# Designing a minibinder against a pyridoxamine 5'-phosphate oxidase N-terminal domain-containing protein

The target is the pyridoxamine 5'-phosphate oxidase N-terminal domain-containing protein from Methanosarcinaceae, and the sequence shown may be one domain of it.

Target sequence: MVKLTAEMKEDIKKVGVLPLATATKSGVPNVVPIAILEIDDSDEKDDYINIMNNFFLKTMNNIKENPLVALYFWTPETVGCNQIKGEVVEITAKGSVYEDFAARVRPEKPDLPLKEVLRVKVTEVFDCQLGKEAGKKKL

Starting binder, 68 residues: SNNLSDEMVETLKKGARETAEKNPDLRPYVEGAIGTDDEELMLQQLDVVFVLAPPGEFSIEELLKPFQ

Computed backbone of the complex, before any changes:
Amino acid sequence: MVKLTAEMKEDIKKVGVLPLATATKSGVPNVVPIAILEIDDSDEKDDYINIMNNFFLKTMNNIKENPLVALYFWTPETVGCNQIKGEVVEITAKGSVYEDFAARVRPEKPDLPLKEVLRVKVTEVFDCQLGKEAGKKKL
Amino acid sequence: SNNLSDEMVETLKKGARETAEKNPDLRPYVEGAIGTDDEELMLQQLDVVFVLAPPGEFSIEELLKPFQ
């Protein structure tokens, strides 16, 4: 079970636009920026990152055959530097996970496709800062 | 392969250039989007422009509406 710290959650908000890494089953990588995500920390044991699919192509094809993903967040304004490892555990265009997220996005960005939500379970977090903690698993 | 016609792509790029003229801080994202032939990368970078632009100044769906 992995719970993100308050500092990590605040840093994700500061970055705003995160690279999302995916790969084919054979390991061909792909990285795209994502701007529409939310943290779901309502579960006692695990944190999730919900990502809205508006325009995924290669990314969605990769996730369908390989659910493992990575996110990275750091700017000069963040407190830390973190790599999140995750697994897409649900892809849905209906039900409360989708409708609740879409309802938060639609008023501010009514013209987005909002095709589906990818629910990413956070599995590991690694420290990317320079110094003696660099590369250590945080969670 | 590509899901957008050449005319749709050029319409998006024109709208993005206009947004960059009004919002210089967005120019790096716009330049990244118009400088690639990869449809997903273009669209995801334009999605960033949409999120960061002032409300009503850039919309992928609005720009493409005439093609529906």

Every structure and binding effect on this page is computed from structure predictions; none is measured.

## 1. Trial 1: positions 53 and 60

The first mutations are A to G at position 53, in a loop of the binder, and I to G at position 60, in its helix 4. According to the prediction, the double mutant binds the target no differently from the template, which here is the starting design. Both changes strip away side chain: a methyl group at 53 and a whole branched nonpolar group at 60. Neither the template nor the variant settles into a trustworthy modelled position on the target, so there are no contacts to explain the result. The template stays as it is.

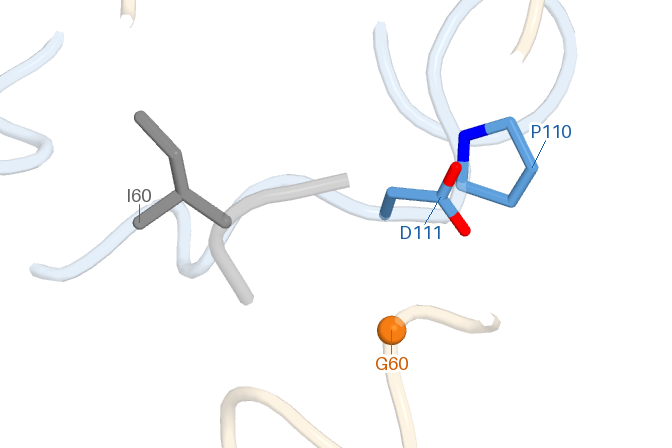
I to G at position 60, with the old binder laid onto the new pose, near target residues P110 and D111; the old side chain is gray, the new one orange and the target blue. Dashes in these pictures mark polar contacts in a single prediction; some don't hold up in repeat predictions, and the text doesn't count them.

## 2. Trial 2: positions 47 and 48

Two neighbors in binder helix 3 change: D to W at position 47 and V to L at position 48. With the template as the baseline, the pair lowers predicted affinity for the target. W47 replaces a small, negatively charged side chain with a large aromatic one, while L48 stays nonpolar and is only slightly larger than V. The modelled placement is unreliable before and after, so the contacts cannot say which mutation does the harm. Neither is carried forward.

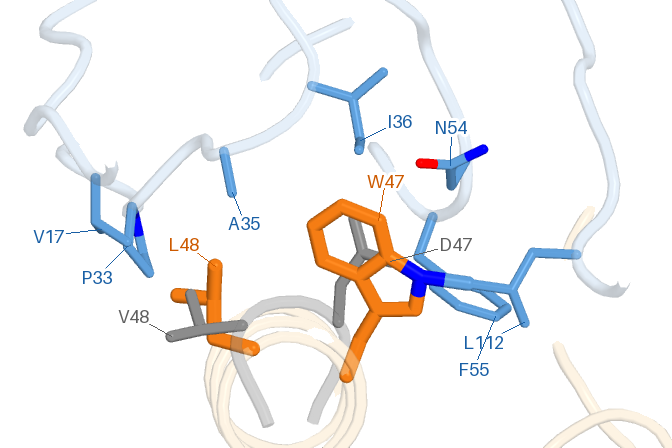
D to W at position 47 and V to L at position 48, with target residues V17, P33, A35, I36, N54, F55 and L112.

## 3. Trial 3: positions 38 and 62

This trial combines D to A at position 38, in the loop before binder helix 3, with E to Q at position 62, in helix 4. The double mutant vs. the template: weaker, as predicted. Each mutation removes a negative charge. A38 is also small and nonpolar, whereas Q62 keeps roughly the size of E and stays polar. With no dependable pose for either design, it remains open whether those charges face anything on the target. The template is unchanged.

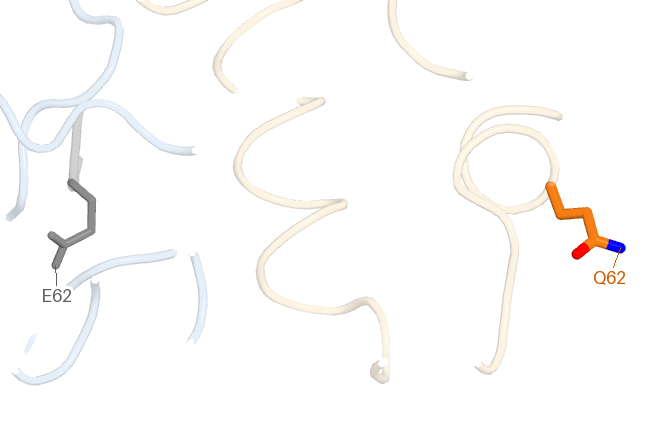
E to Q at position 62, with the old binder laid onto the new pose; no target residue is close enough to be drawn.

## 4. Trial 4: positions 39 and 61

The mutations are E to R at position 39, in binder helix 3, and E to D at position 61, in helix 4. If this pair is tested, it should come out behind the template, according to the model. R39 reverses the charge at its position; D61 keeps the charge on a shorter side chain. The charge reversal is the larger chemical change, but no reliable contacts exist to show that it is the cause. The template is kept.

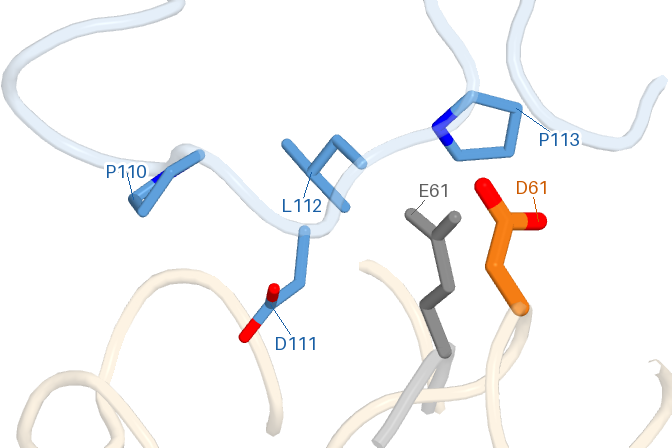
E to D at position 61, with target residues P110, D111, L112 and P113.

## 5. Trial 5: positions 50 and 51

Near the end of binder helix 3, F to L at position 50 is paired with V to N at position 51. According to the prediction, this variant binds the target about as well as the template does. L50 gives up the aromatic ring but stays nonpolar, while N51 turns a nonpolar position polar. The model still finds no position it can be sure of, so the contacts offer no reason why these changes make so little difference. Neither mutation is kept.

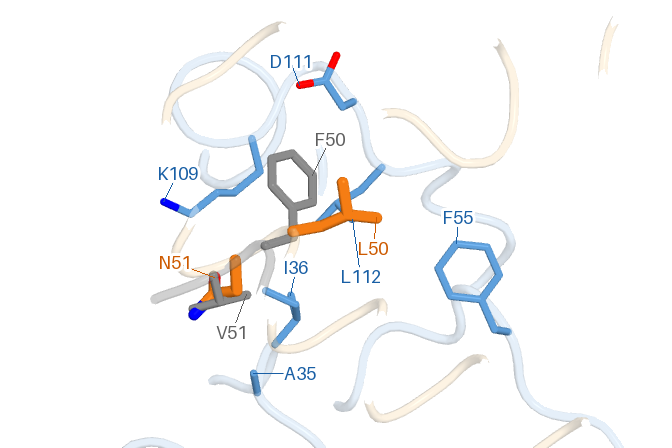
V to N at position 51 and F to L at position 50, with target residues A35, I36, F55, K109, D111 and L112.

## 6. Trial 6: positions 50 and 62

Position 50 now changes from F to E, and position 62, in binder helix 4, from E to R. With the template as the baseline, the pair raises predicted affinity for the target by a large margin. It also gives the binder a confidently modelled position, which the template lacks.

In that pose, the binder's R62 forms a salt bridge with the target's D111. E50 lies against the target's L112, and its backbone hydrogen-bonds to K109, but its negative charge is also near D111, which is unfavorable. The opposite charges of R62 and D111 probably help, though the two mutations arrive together and their shares cannot be separated. Both are carried forward, and this design becomes the template.

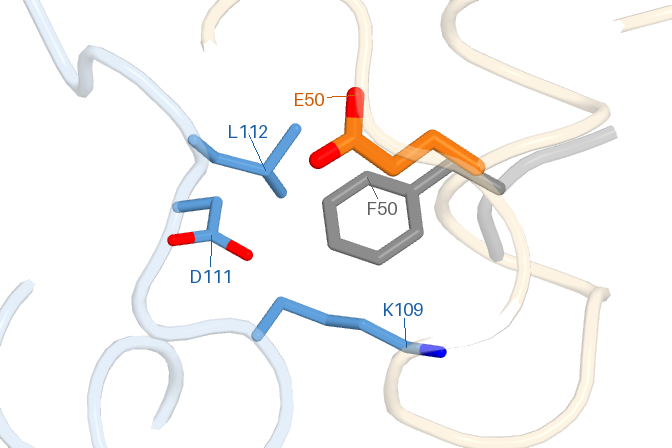
F to E at position 50, with target residues K109, D111 and L112.

## 7. Trial 7: positions 38 and 60

The new template is tried with D to V at position 38 and I to Y at position 60. The double mutant vs. the template: far weaker, as predicted, and the confident pose is gone.

In the template, the binder's D38 makes a salt bridge with the target's K58, and I60 rests against the target's F55. V38 has no charge to offer K58, which is a likely part of the loss. Y60 is larger and carries a polar hydroxyl, but its share cannot be told apart here. The template stays.

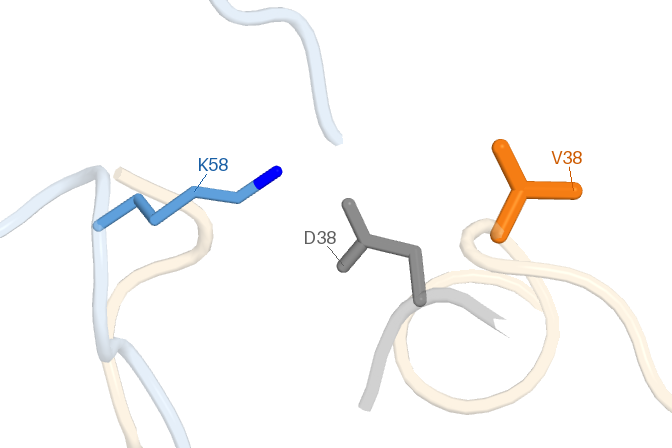
D to V at position 38, with the variant laid onto the earlier design's pose, near target residue K58.

## 8. Trial 8: positions 52 and 60

L to K at position 52, at the end of binder helix 3, joins I to K at position 60 in helix 4. If tested, the variant should come out behind the template, by the model's estimate.

L52 has only a slight contact with the target's V17, and K52 has no lasting one. K60 still lies against F55, as I60 does. Elsewhere, the binder's E40 gains a hydrogen bond to the backbone of K58, while Q44 loses one to the backbone of F55. A charged side chain probably suits the aromatic F55 less well than nonpolar I, but the trial does not isolate that effect. Neither mutation is kept.

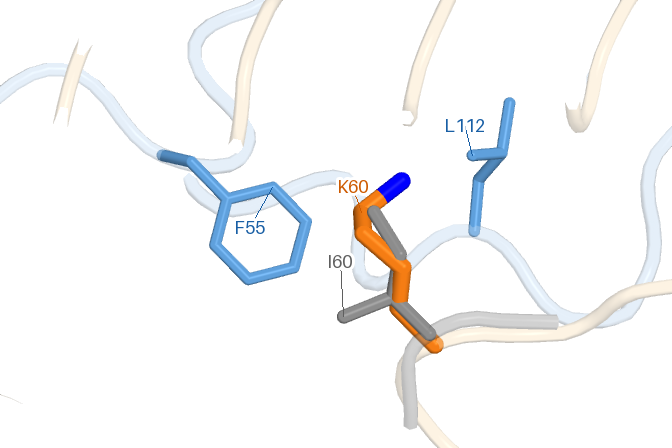
I to K at position 60, with target residues F55 and L112.

## 9. Trial 9: positions 40 and 54

Here E becomes A at position 40, early in binder helix 3, and P becomes W at position 54, in the loop that follows the helix. According to the prediction, this variant binds the target far worse than the template, with no pose the model trusts.

E40 is a busy residue in the template. It hydrogen-bonds to the target's N30 and T59 and to the backbone of L57 and T59, and it touches V32, F56, L57, K58 and T59. P54 has only a passing contact with K109. A40 has neither charge nor a side chain able to hydrogen-bond, which likely accounts for much of the drop, although W54 may add to it. The template remains.

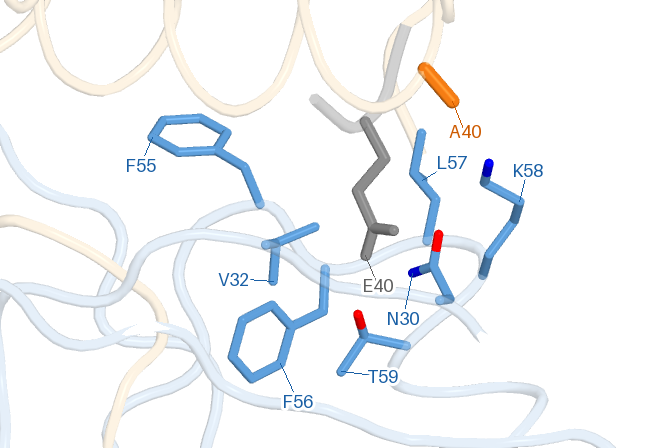
E to A at position 40, with the variant laid onto the earlier design's pose, near target residues N30, V32, F55, F56, L57, K58 and T59.

## 10. Trial 10: positions 47 and 61

The mutations are D to E at position 47, in binder helix 3, and E to M at position 61, in helix 4. With the template as the baseline, they raise predicted affinity for the target.

E47 keeps what D47 has: a hydrogen bond to the target's N54 and contact with N54 and F55. Position 61 changes partner, from P113 for E61 to F55 for M61. The binder's V51 also gains contact with K109 and S59 a hydrogen bond to D111, while Q44 loses its bond to the backbone of F55 and A53 its backbone bond to K109. Nonpolar M is plausibly a better neighbor for F55 than charged E would be, but the gain belongs to the pair. Both mutations are carried forward into a new template.

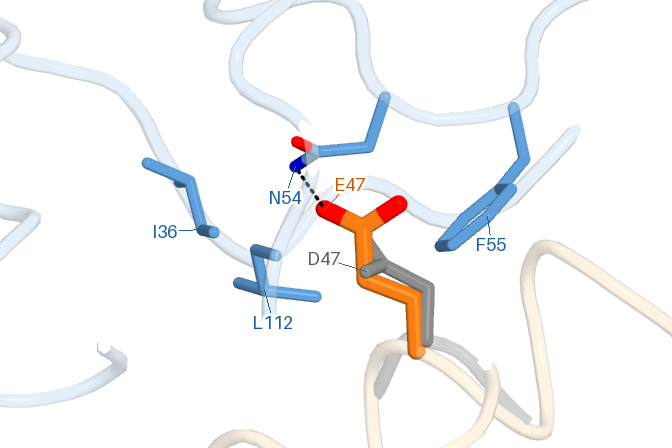
D to E at position 47, with target residues I36, N54, F55 and L112.

## 11. Trial 11: positions 29 and 43

Y to R at position 29, in binder helix 2, is combined with L to I at position 43, in helix 3. The double mutant vs. the template: far weaker in the prediction.

The direct contacts give little warning of this. R29 rests on the target's V17 more firmly than Y29 does, and I43 stays against F55 just as L43 does. Elsewhere, A53 regains its backbone hydrogen bond to K109, while E40 loses contact with F56 and V51 with K109. These shifts do not explain so large a drop. The template is kept.

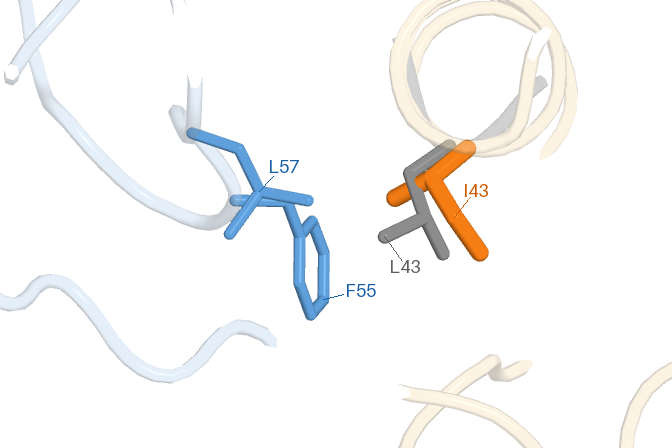
L to I at position 43, with target residues F55 and L57.

## 12. Trial 12: positions 42 and 44

Two more helix 3 residues change: M to F at position 42 and Q to M at position 44. If this pair is tested, it should come out about level with the template, according to the model.

Neither M42 nor F42 makes a lasting contact with the target. Q44 touches V32, P33 and F56 and hydrogen-bonds to the backbone of P33; M44 keeps the three contacts but, being nonpolar, loses the bond. L41 gains contact with V32 and M61 with P113, while V51 lets go of K109. The preserved contact surface may offset the lost bond. The template is unchanged.

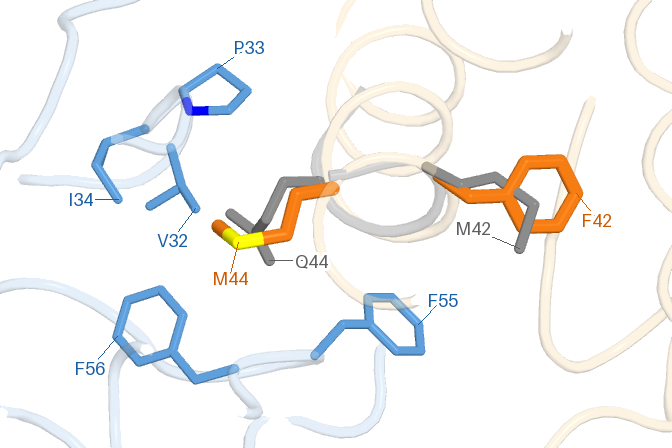
Q to M at position 44 and M to F at position 42, with target residues V32, P33, I34, F55 and F56.

## 13. Trial 13: positions 15 and 32

Both mutations replace a glycine: G to A at position 15, in binder helix 1, and G to Q at position 32, in helix 2. According to the prediction, the variant binds the target much as the template does.

None of these side chains, old or new, has a lasting contact with the target, which fits the small effect. At the interface, A53 gains a backbone hydrogen bond to K109, M61 gains contact with P113, and V51 loses K109. The template stays in place.

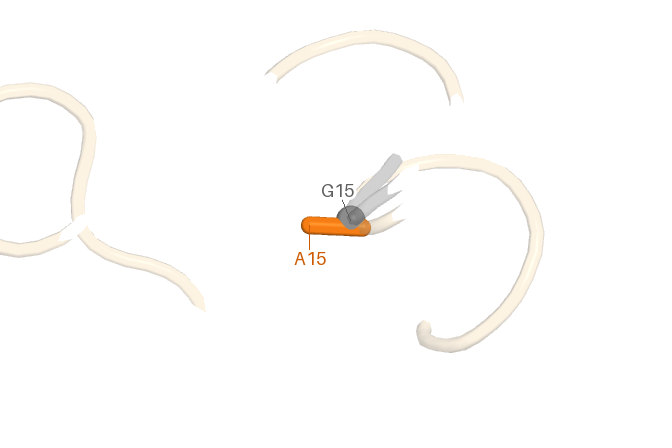
G to A at position 15; no target residue is close enough to be drawn.

## 14. Trial 14: positions 40 and 41

Position 40 changes from E to H, and its neighbor in helix 3, position 41, from L to N. With the template as the baseline, the pair greatly lowers predicted affinity for the target, and the binder shifts in its modelled pose.

H40 keeps contact only with the target's L57, losing all of E40's hydrogen bonds. L41 lightly meets V31 and P33, whereas N41 has only a faint contact with K58. The binder's E39 also comes off L57, and Q44 loses both its contact with P33 and its bond to that residue's backbone. H lacks E's firm negative charge, a likely factor, though N41 may contribute. Neither mutation is kept.

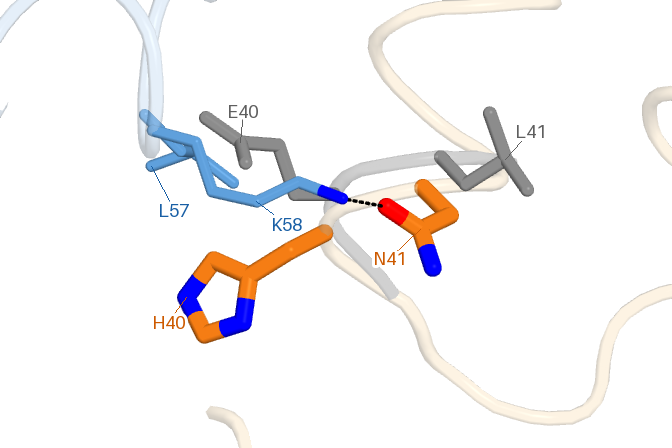
E to H at position 40 and L to N at position 41, with the old binder laid onto the new pose, near target residues L57 and K58.

## 15. Trial 15: positions 3 and 30

The mutations are N to S at position 3, in the loop at the start of the binder, and V to A at position 30, in helix 2. The double mutant vs. the template: about equivalent, as predicted.

N3 has a faint contact with the target's L57 that S3 loses, and position 30 has no lasting contact either way. The binder's Y29 settles more firmly against V17. Both mutations shorten side chains that do little at the interface, which probably explains the small effect. The template is retained.

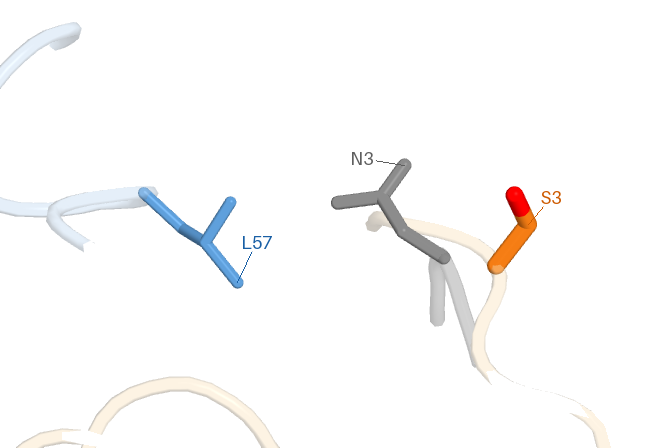
N to S at position 3, with target residue L57.

## 16. Trial 16: positions 38 and 44

D to N at position 38 is tried with Q to R at position 44. If tested, the variant should come out far behind the template, on the model's reckoning.

N38 has no lasting contact, so the salt bridge from D38 to the target's K58 is gone. R44 keeps everything Q44 has: contact with V32, P33 and F56 and a hydrogen bond to the backbone of P33. A53 gains a backbone bond to K109, while E40 loses F56 and V51 loses K109. The missing charge at 38 is the likelier cause, since N is similar in size to D but neutral; R44 is not ruled out. The template is unchanged.

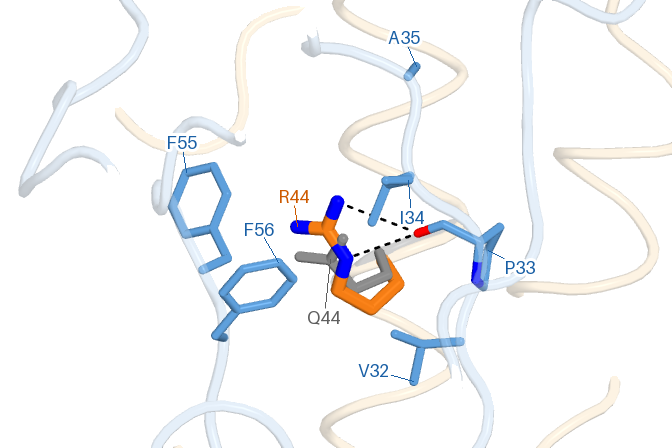
Q to R at position 44, with target residues V32, P33, I34, A35, F55 and F56.

## 17. Trial 17: positions 40 and 47

E becomes Y at position 40 and Q at position 47, both in binder helix 3. According to the prediction, this variant binds the target far worse than the template, and its placement is no longer reliable.

The template's E40 has its hydrogen bonds to N30, T59 and the backbone of L57 and T59, and E47 has its bond to N54 and contact with N54 and F55. None of these can be relied on in the variant. Y40 is bulky and uncharged, a probable handicap where E fits so closely, but Q47 also removes a charge, so the blame stays shared. The template is kept.

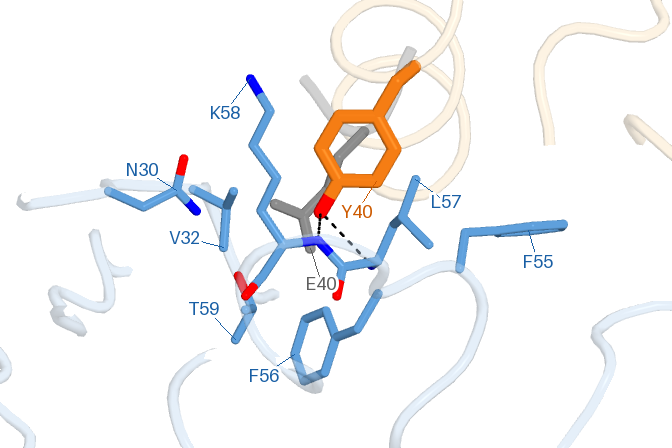
E to Y at position 40, with target residues N30, V32, F55, F56, L57, K58 and T59.

## 18. Trial 18: positions 40 and 41

E to Y at position 40 appears again, now beside L to P at position 41. With the template as the baseline, the pair sharply lowers predicted affinity for the target, and again no dependable pose results.

E40's network is lost from the model, along with L41's light contacts with V31 and P33. The loss of E40's charge is again a likely factor, but P41 sits within a helix, where proline fits poorly, so this trial does not isolate Y40 either. Neither mutation is carried forward.

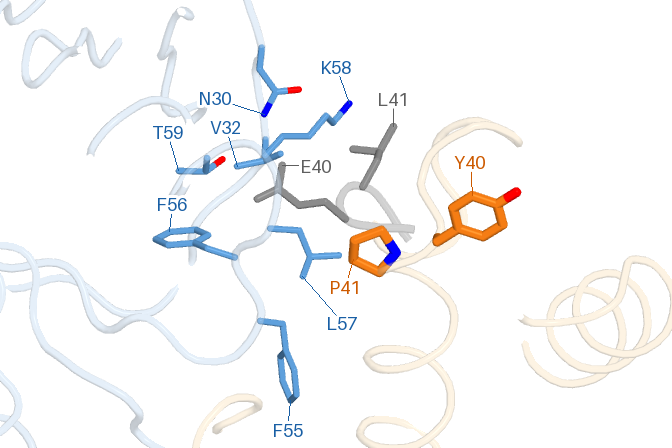
E to Y at position 40 and L to P at position 41, with the variant laid onto the earlier design's pose, near target residues N30, V32, F55, F56, L57, K58 and T59.

## The best design

The best design overall is the template set in trial 10. It differs from the starting binder by four mutations: F to E at position 50, E to R at position 62, D to E at position 47 and E to M at position 61. It is predicted to bind far better than the start, with a confident modelled interface.

Final binder: SNNLSDEMVETLKKGARETAEKNPDLRPYVEGAIGTDDEELMLQQLEVVEVLAPPGEFSIMRLLKPFQ

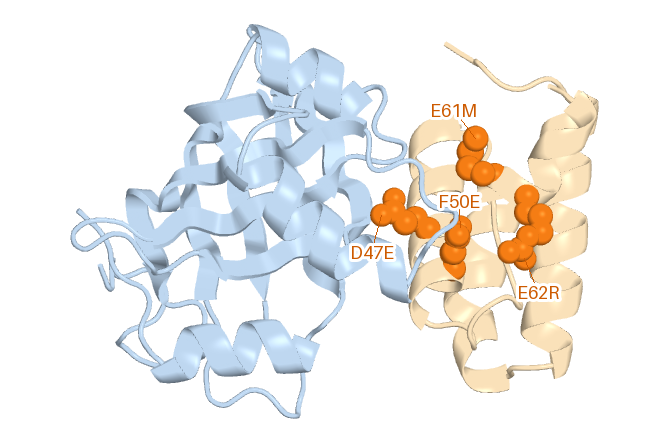
The whole final complex, with the target in pale blue, the binder in pale orange, and the side chains that differ from the start as orange spheres.

## What this target wants from a binder

The predictions favor a binder whose helix 3 carries most of the interface, supported by the loop before it and by the start of helix 4.

Position 40 wants E. It meets N30, L57 and T59 through hydrogen bonds, and A, H and Y all come with large predicted losses. Each has a partner mutation, so the case is strong but not isolated. Position 38 favors D, whose negative charge pairs with the target's K58; both V and N lose that salt bridge in variants that fall far behind, again with partners.

Around the target's F55, nonpolar side chains look suitable: L43, I60 and M61 all rest against it. K at 60 keeps the contact but belongs to a weaker pair, and Y at 60 to a much weaker one. L43 is best left alone, since I belongs to a pair with a large loss that the contacts do not explain. At position 47, E reaches N54 and F55, as D does.

Near the target's D111, a positive charge is favored, as R62 shows. E50 comes with the same large gain despite its like charge near D111, so its own value is uncertain. Position 44 is more tolerant: M appears in a pair that holds level, and R keeps the contacts of Q, though in a much weaker pair.

What to avoid, then, is losing the negative charges at 38 and 40, or placing charged or polar groups against F55. Positions 3, 15, 30, 32 and 42, which have little or no contact with the target, tolerate the changes tried here and offer little predicted gain.